User: What catches my eye on this target, the pyruvate-formate lyase-activating enzyme from Paenibacillus (perhaps one domain of it), is a pair of neighbouring arginines on a largely greasy helical surface. I have a 70-residue minibinder that sits over them.
Target sequence: MSELIPFIELAKFLSRYPKQPVEHFAGKYKHIRFNWIAYANGDIDSSTLICALDGVHMEERRVFIAQVIYRIIEGENALERLLRAAFSCD
Starting binder: MSKRIKKILIRIIKRKIRNVSDLIDYSKKEMKNADEPNAPFSLKEAQAFYAFFVSAKEKHESWLKMVENA

A model of the two together, with the target as the first chain:
Amino acid sequence: MSELIPFIELAKFLSRYPKQPVEHFAGKYKHIRFNWIAYANGDIDSSTLICALDGVHMEERRVFIAQVIYRIIEGENALERLLRAAFSCD
Amino acid sequence: MSKRIKKILIRIIKRKIRNVSDLIDYSKKEMKNADEPNAPFSLKEAQAFYAFFVSAKEKHESWLKMVENA
Repeated sequence: MSELIPFIELAKFLSRYPKQPVEHFAGKYKHIRFNWIAYANGDIDSSTLICALDGVHMEERRVFIAQVIYRIIEGENALERLLRAAFSCD
Repeated sequence: MSKRIKKILIRIIKRKIRNVSDLIDYSKKEMKNADEPNAPFSLKEAQAFYAFFVSAKEKHESWLKMVENA
């Protein structure tokens, strides 16, 4: 899906620069990053996270989707490895 | 696999299915919003991540069935 490429690349960029570039983006994307971390830790559910987006600026929604897509891709890869290990322990 | 590992995997996968189901609903909202002048996503973009989330849900449902039958 060529339309997903910009979102995946944005998410990769954000994940590669956790301190310095994140501080520059943290001023702009702080709300999304805080809610994403809370969601990833299980502190809030997805419906709460999505409700928080209704008042969120247009650029922040694009960052949110990018991070969610990237997280799903990474999570699928991790889960697949876990399942392979779990099923090979006969 | 152990009964405990099976139970943990089922819990993890069901949580992911719930989360992606909410994202599918959100994607539908953004598809309806795409014709607005200040929409954050074009219709084509919203359709793309909608399709991505639907595919992810189907994949996780398949994994859940596999673990449940283990």
How does it meet that pair, Arg61 and Arg62?

Model: With acids. Binder Glu30 forms a salt bridge with target Arg61, and binder Glu45 forms one with target Arg62. Around them, the binder's two helices lay hydrophobic side chains along target helices, from Ile50 through Ile65, Ile69 and Ile72 to Leu79, Leu83 and Phe87. All of this is computed, poses and outcomes alike, and nothing has been measured, so read every binding effect as a prediction from modelled structures.

User: Start with Tyr26 on helix 1, which lies against target Ile50, Leu53, Phe64 and Ile65. Where does the Y26D + K29V + F53L + A70S variant stand relative to the best design so far?

Model: Behind it, by prediction, so the starting design stays in place. Asp26 hydrogen-bonds to target Ser46 and Ser47 but keeps only Ile50 of the old hydrophobic contacts. On helix 2, Phe53 covers Ile65, Val68, Ile69 and Ile72, whereas Leu53 just grazes Ile72. Position 29 has no steady contact either way, and Ser70 still rests on Phe87. The likely cause is lost hydrophobic cover, though the edits can't be separated.

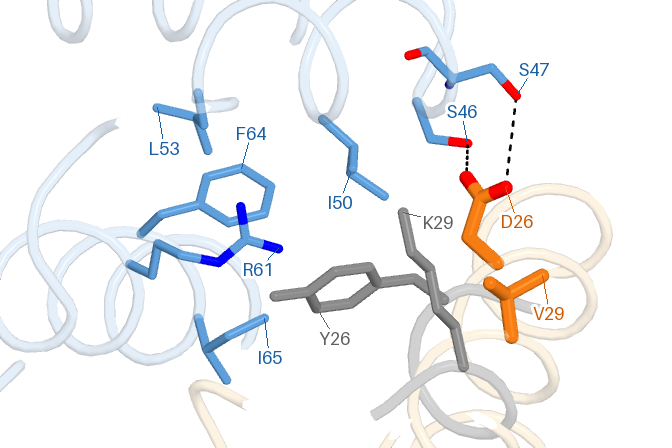
Y26D and K29V near target Ser46, Ser47, Ile50, Leu53, Arg61, Phe64 and Ile65, with the old side chains gray, the new ones orange and the target's residues blue. These views use one predicted model apiece and draw its polar contacts as dashes; the text goes by what most predictions agree on, which may be fewer bonds.

User: Would K14R + K29R, two like-for-like basic replacements on helix 1, disrupt binding?

Model: No, predicted binding looks about the same, and the variant isn't carried forward. Neither lysine has a steady target contact. Arg14 finds none, and Arg29 only skims target Ile50 and Asp54. Positive charge is kept at both positions, which fits the flat result.

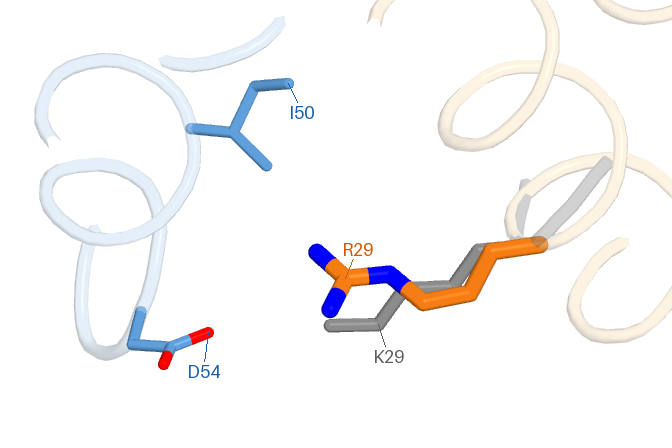
K29R beside target Ile50 and Asp54.

User: Does I5L + D22T + F41W + W63T impair binding? Trp63 looks important, wedged among target Glu76, Leu79, Glu80 and Leu83.

Model: Yes, the prediction is worse, and the starting design remains the reference. Thr63 keeps only loose contact with Leu79 and Leu83. Thr22 loses Asp22's hydrogen bond to target Ser46, though it touches Ser46 and Ser47. Leu5 gains Ala86, and Trp41 keeps all of Phe41's partners: Phe7, Arg61, Arg62 and Ile65. A small polar threonine probably can't replace tryptophan's broad surface, but the variant doesn't isolate it.

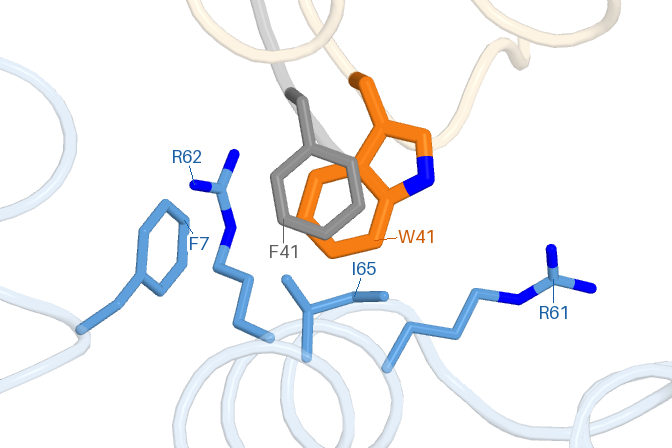
F41W among target Phe7, Arg61, Arg62 and Ile65.

User: What does N33D + A56L do to binding? Ala56 sits on helix 2, lightly touching target Ile72 and Glu76.

Model: It weakens predicted binding by a large margin, so neither replacement is kept. Leu56 makes firmer contact with Ile72 and Glu76, and position 33 touches nothing steadily before or after. Elsewhere, binder Lys29 ends up close to target Arg61, and that like charge may hurt. The local contacts alone don't account for so large a drop.

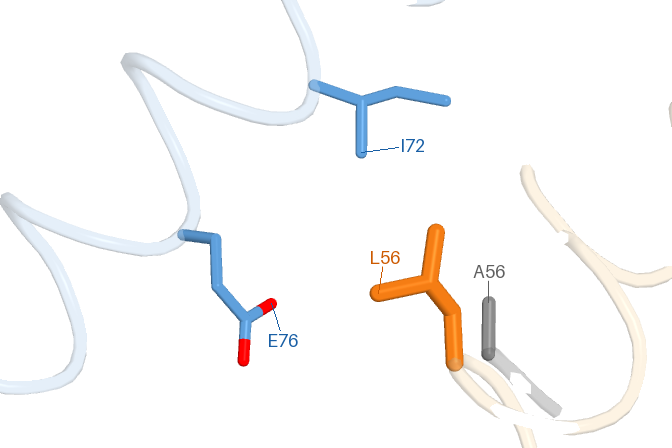
A56L beside target Ile72 and Glu76.

User: I only have budget for variants that improve binding. Does F49I + A56S qualify? Phe49 is on helix 2, against target Ile65.

Model: It qualifies: predicted binding goes up, and both replacements carry forward into a new best design so far. Ile49 reaches target Phe13, Ile65 and Ile69, and Ser56 hydrogen-bonds to Glu76. Nearby, binder Phe41 gives up Phe7 and Arg61 for Phe13, while Lys44 moves from Glu3 to Glu9. Isoleucine suits this greasy patch and serine suits an acid, but the gain belongs to the pair.

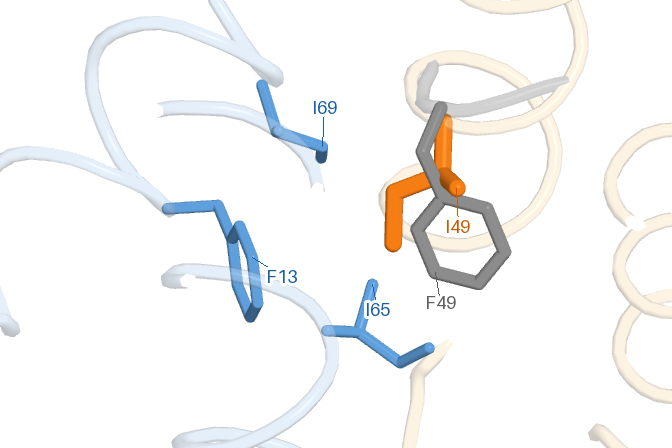
F49I near target Phe13, Ile65 and Ile69, with the old binder laid onto the new pose.

User: Where does K16Y + I49M + F53Y + S56D stand relative to that design? Lys16 lies along target Leu79.

Model: Far behind, by prediction, so the best design so far is unchanged. The model doesn't settle on a dependable placement for this variant, so there are no new contacts to interpret. What is at stake is Lys16 on Leu79, Ile49's hydrophobic contacts, Phe53 on Ile69 and Ile72, and Ser56's hydrogen bond. One plausible problem is Asp56, which would bring negative charge towards Glu76.

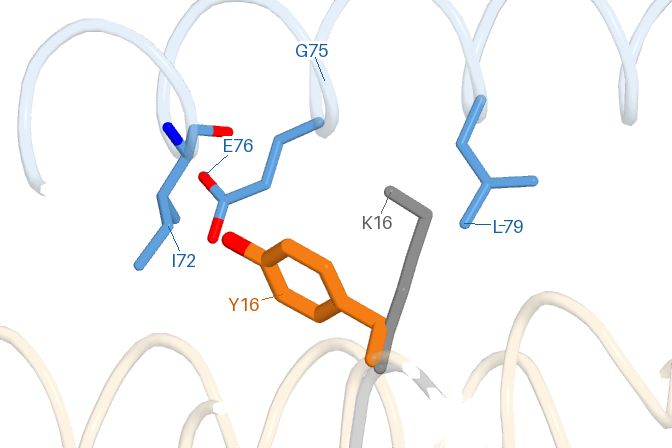
K16Y near target Ile72, Gly75, Glu76 and Leu79, with the variant laid onto the earlier design's pose.

User: Would M1T + W63K disrupt binding? Met1 now covers target Ala86 and Phe87, and its backbone hydrogen-bonds to Asp90.

Model: Yes, the predicted loss is large, and both replacements are dropped. Thr1 barely reaches Ala86 and loses both Phe87 and the Asp90 bond. Lys63 keeps Leu79 and Leu83 and forms a salt bridge with Glu80, but no longer packs against Glu76. The new charge pair seemingly doesn't repay the hydrophobic surface given up at the two positions.

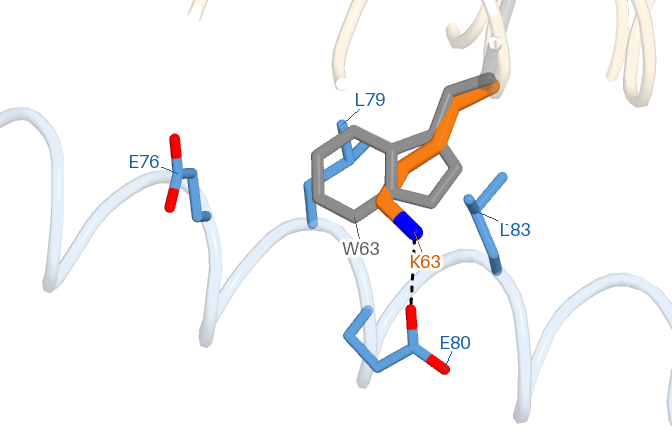
W63K among target Glu76, Leu79, Glu80 and Leu83.

User: Does M1V + L23I impair binding? Leu23, on helix 1, touches target Ile50 and Val68.

Model: Yes, it is predicted to bind less well, and the best design so far stands. Val1 still covers Ala86 and Phe87, but the backbone hydrogen bond to Asp90 is gone. Ile23 keeps Ile50 and gains Ser46 while losing Val68. Both replacements stay hydrophobic, so the lost contacts, more than any change in polarity, may explain the result.

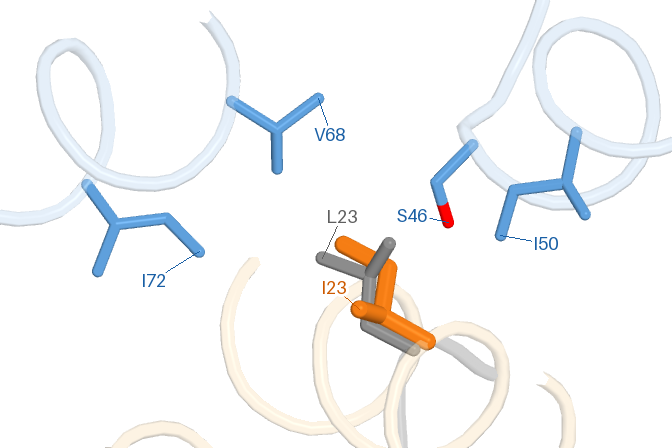
L23I near target Ser46, Ile50, Val68 and Ile72.

User: What does L23V + E45M do to binding, with Glu45 still bridged to target Arg62?

Model: It weakens it greatly in the prediction, so Leu23 and Glu45 stay. Val23 keeps Ile50 but not Val68. Met45 picks up target Glu9 and Phe13, yet the salt bridge with Arg62 disappears. Leaving that arginine without its acidic partner is a reasonable suspect, alongside the smaller side chain at 23.

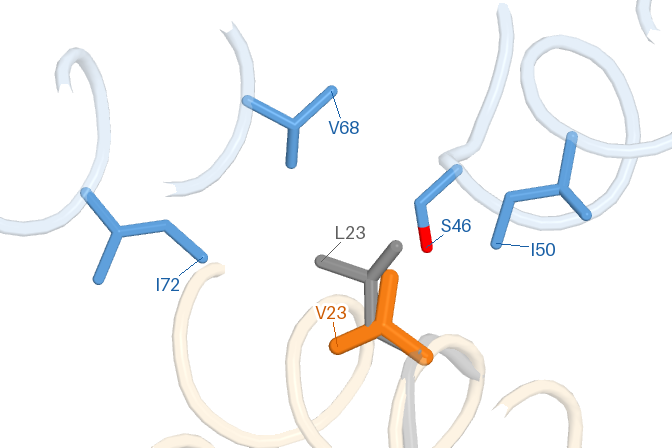
L23V near target Ser46, Ile50, Val68 and Ile72.

User: Does M1I + P40Q + A48W + H60K qualify as an improvement? Pro40 is in the loop over target Met58 and Arg61, and Ala48 nestles against Pro6, Glu9 and Leu10.

Model: It doesn't; predicted binding goes down sharply, and none of the four is kept. The whole pose shifts. Ile1 holds only Phe87, Gln40 hydrogen-bonds to Arg61 but loses Met58 and the backbone bond to Arg62, and Trp48 keeps only Glu9. Lys60 does gain a salt bridge with Glu76, but binder Glu30 loses its own with Arg61. Trp48's bulk may be what forces the shift.

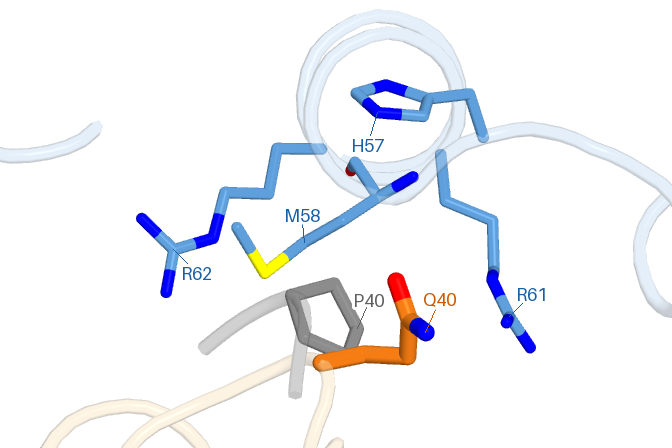
P40Q near target His57, Met58, Arg61 and Arg62.

User: Where does F53L + V67I stand? Val67 is near the end of helix 2, on target Phe87.

Model: Behind the best design so far, by prediction, so that design is retained. Leu53 only brushes Ile72, where Phe53 covers both Ile69 and Ile72. Ile67 swaps Phe87 for Leu83. Further off, binder Met1 loses Ala86 and Leu23 loses Ile50. Leucine's smaller, non-aromatic side chain probably fills the space at 53 less well.

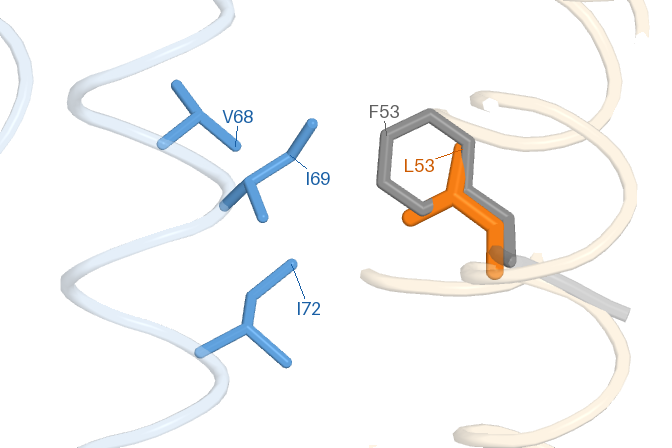
F53L near target Val68, Ile69 and Ile72.

User: Would E45F + A48R, an acid made aromatic and an alanine made basic, disrupt binding?

Model: Yes, the prediction is worse, and neither replacement goes forward. Phe45 lies against target Glu9, Leu10 and Phe13 but gives up the Arg62 salt bridge. Arg48 forms a salt bridge with Glu9 and keeps Pro6, while losing Leu10. The new charge pair doesn't appear to make up for the lost one.

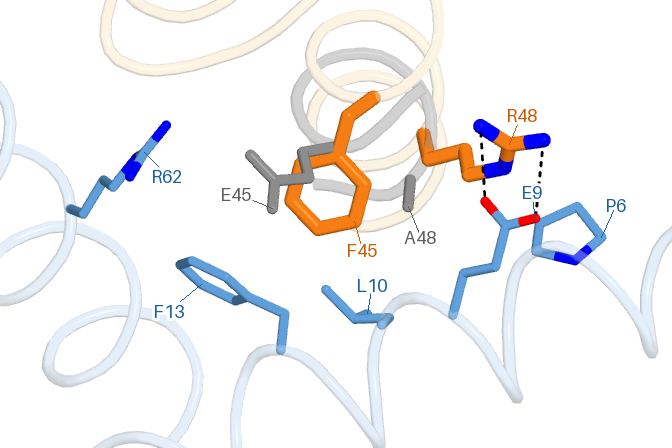
A48R and E45F near target Pro6, Glu9, Leu10, Phe13 and Arg62.

User: Does L9W + R15K + Y26E + F41V impair binding? Leu9 sits on target Leu82 and Leu83.

Model: Yes, severely, according to the prediction, so all four are left out. Trp9 adds Leu79 to its contacts, and Glu26 gains a salt bridge with Arg61 but loses Ile65. Lys15 loses Arg15's light touch on Gly42 and Ile44. Val41 reaches only Phe7, where Phe41 covers Phe13, Arg62 and Ile65. Lost hydrophobic cover at 26 and 41 is the likelier reason.

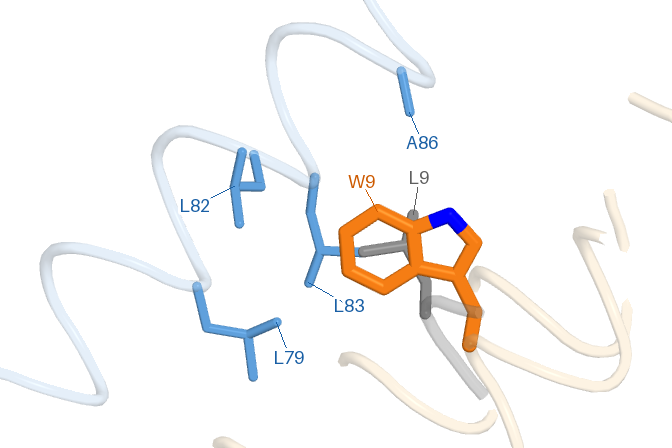
L9W near target Leu79, Leu82, Leu83 and Ala86.

User: What does I5V + H60M do? His60 rests on target Glu76.

Model: Nothing notable; predicted binding holds steady, and the best design so far isn't replaced. Val5 grazes Ala86 just as Ile5 does. Met60 keeps Glu76 and adds Leu79, while binder Leu9 loses Leu82 and Lys59 loses its packing on Glu76. Small gains and losses may simply cancel.

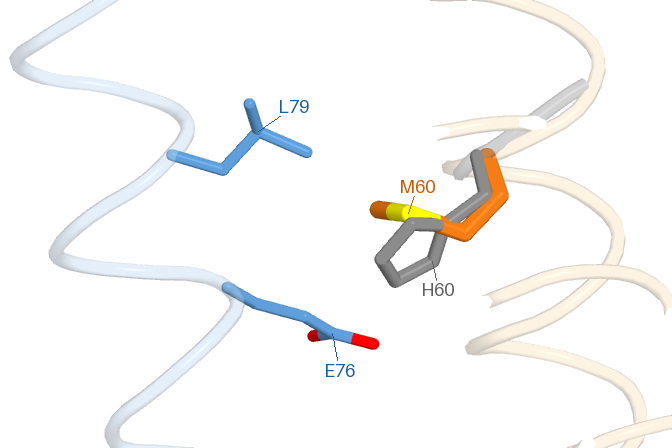
H60M beside target Glu76 and Leu79.

User: Does I5T + N38D + K44T + V67T qualify? That makes four polar side chains, mostly at lightly used positions.

Model: It qualifies: predicted binding goes up, and all four carry forward. Yet the contacts hardly change. Thr5 still grazes Ala86, Asp38 still grazes Met58, and Thr44 still sits on Glu9. Thr67 has only a loose hold on Leu83 and Phe87, less than Val67 had on Phe87. The contacts don't explain the gain, and no single replacement can claim it.

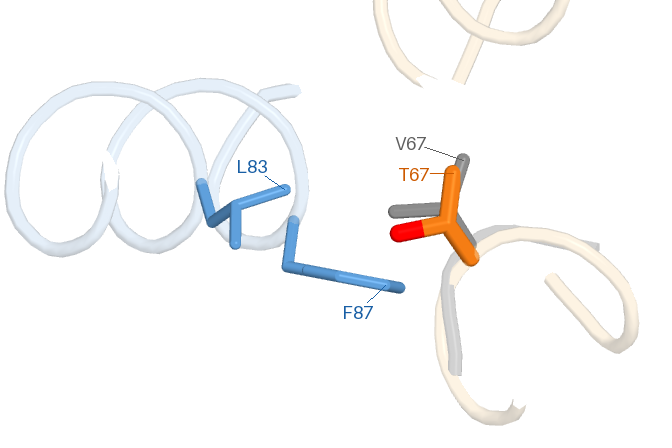
V67T near target Leu83 and Phe87.

User: Where does K28E + K29R stand relative to this newer design? Lys29 now forms a salt bridge with target Asp54.

Model: Ahead of it, by prediction, so both replacements are kept. Arg29 preserves the Asp54 salt bridge, as expected from its matching charge. Glu28 has no steady target contact, and neither did Lys28. Since binder Leu9 even loses Leu82, the contacts leave the improvement unexplained.

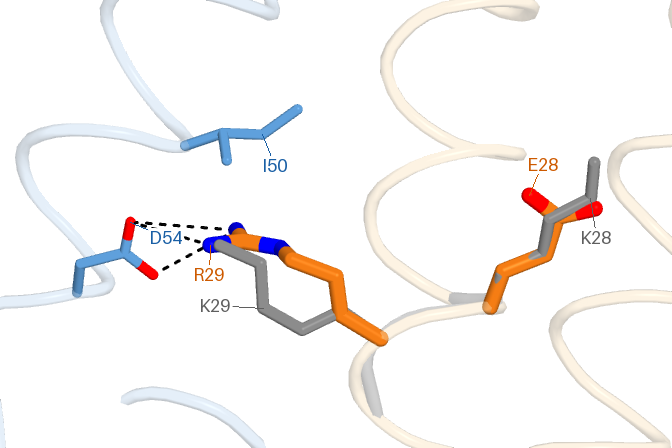
K29R and K28E near target Ile50 and Asp54.

User: Would I13F + E45T disrupt binding? Ile13 is on helix 1, against target Leu79.

Model: Yes, predicted binding is worse, and the best design so far holds. The binder's new Phe13 touches Leu79 and adds Leu83. Thr45 touches the target's own Phe13 but can't keep the salt bridge with Arg62. Binder Arg15 also loses its salt bridge with Asp45. Lost charge pairing probably outweighs the added aromatic contact.

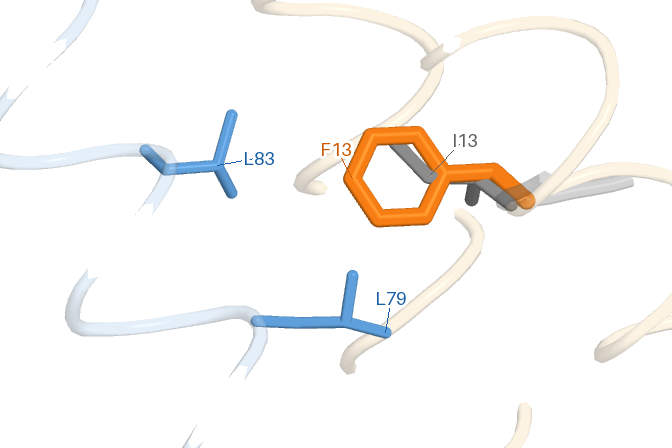
I13F beside target Leu79 and Leu83.

User: Does M1I + P40I + A48L + A51Y impair binding? Ala51 only skims target Pro6.

Model: Yes, by a wide margin in the prediction, so none is adopted. Ile1 keeps Phe87 but loses Ala86 and the backbone bond to Asp90. Ile40 keeps Arg61 and the backbone bond to Arg62 but not Met58. Leu48 holds all of Ala48's partners, and Tyr51 packs on Pro6. Binder Arg15 loses its hydrogen bond to the Gly42 backbone and its salt bridge with Asp45. Extra bulk at 48 and 51 may disturb the fit, though the contacts there look sound.

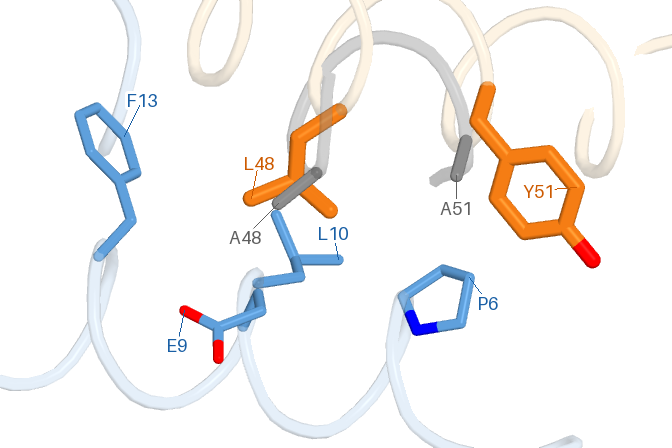
A48L and A51Y near target Pro6, Glu9, Leu10 and Phe13.

User: So which design comes out on top?

Model: The one carrying F49I + A56S, I5T + N38D + K44T + V67T, and K28E + K29R. It is predicted to bind far better than the starting design.
Final binder: MSKRTKKILIRIIKRKIRNVSDLIDYSEREMKNADEPDAPFSLTEAQAIYAFFVSSKEKHESWLKMTENA

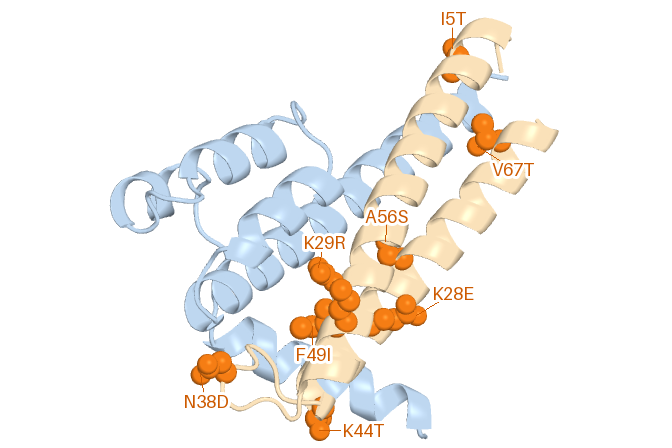
The whole final complex, target pale blue and binder pale orange, with the side chains that differ from the start as orange spheres.

User: What does this target want from a binder, then?

Model: The predictions favor broad hydrophobic cover with charges placed at particular spots. Every replacement was tested in company, so these are leanings about positions, not proofs.

Along the greasy helices, keep Leu23 for Ile50 and Val68, Ile49 for Phe13, Ile65 and Ile69, Phe53 for Ile69 and Ile72, and Trp63 for Leu79 and Leu83. Tyr26 and Phe41 also look worth keeping: acids at 26 and valine at 41 gave up hydrophobic contacts. At the far end, Met1 covers Ala86 and Phe87 while its backbone holds Asp90, a bond lost with threonine, valine or isoleucine.

For charge, put an acid at 45 to face Arg62, since methionine, phenylalanine and threonine all lost that bridge in weaker variants. Glu30 does the same for Arg61, and a basic residue at 29 suits Asp54. Near Glu76, serine at 56 looks favorable, while leucine and aspartate there both appeared in much weaker variants.

Keep 48 small: tryptophan, arginine and leucine all came with losses, although leucine kept its contacts. The edges are more forgiving, with threonine accepted at 5, 44 and 67. Above all, avoid trading a well-buried hydrophobic side chain for one new polar contact.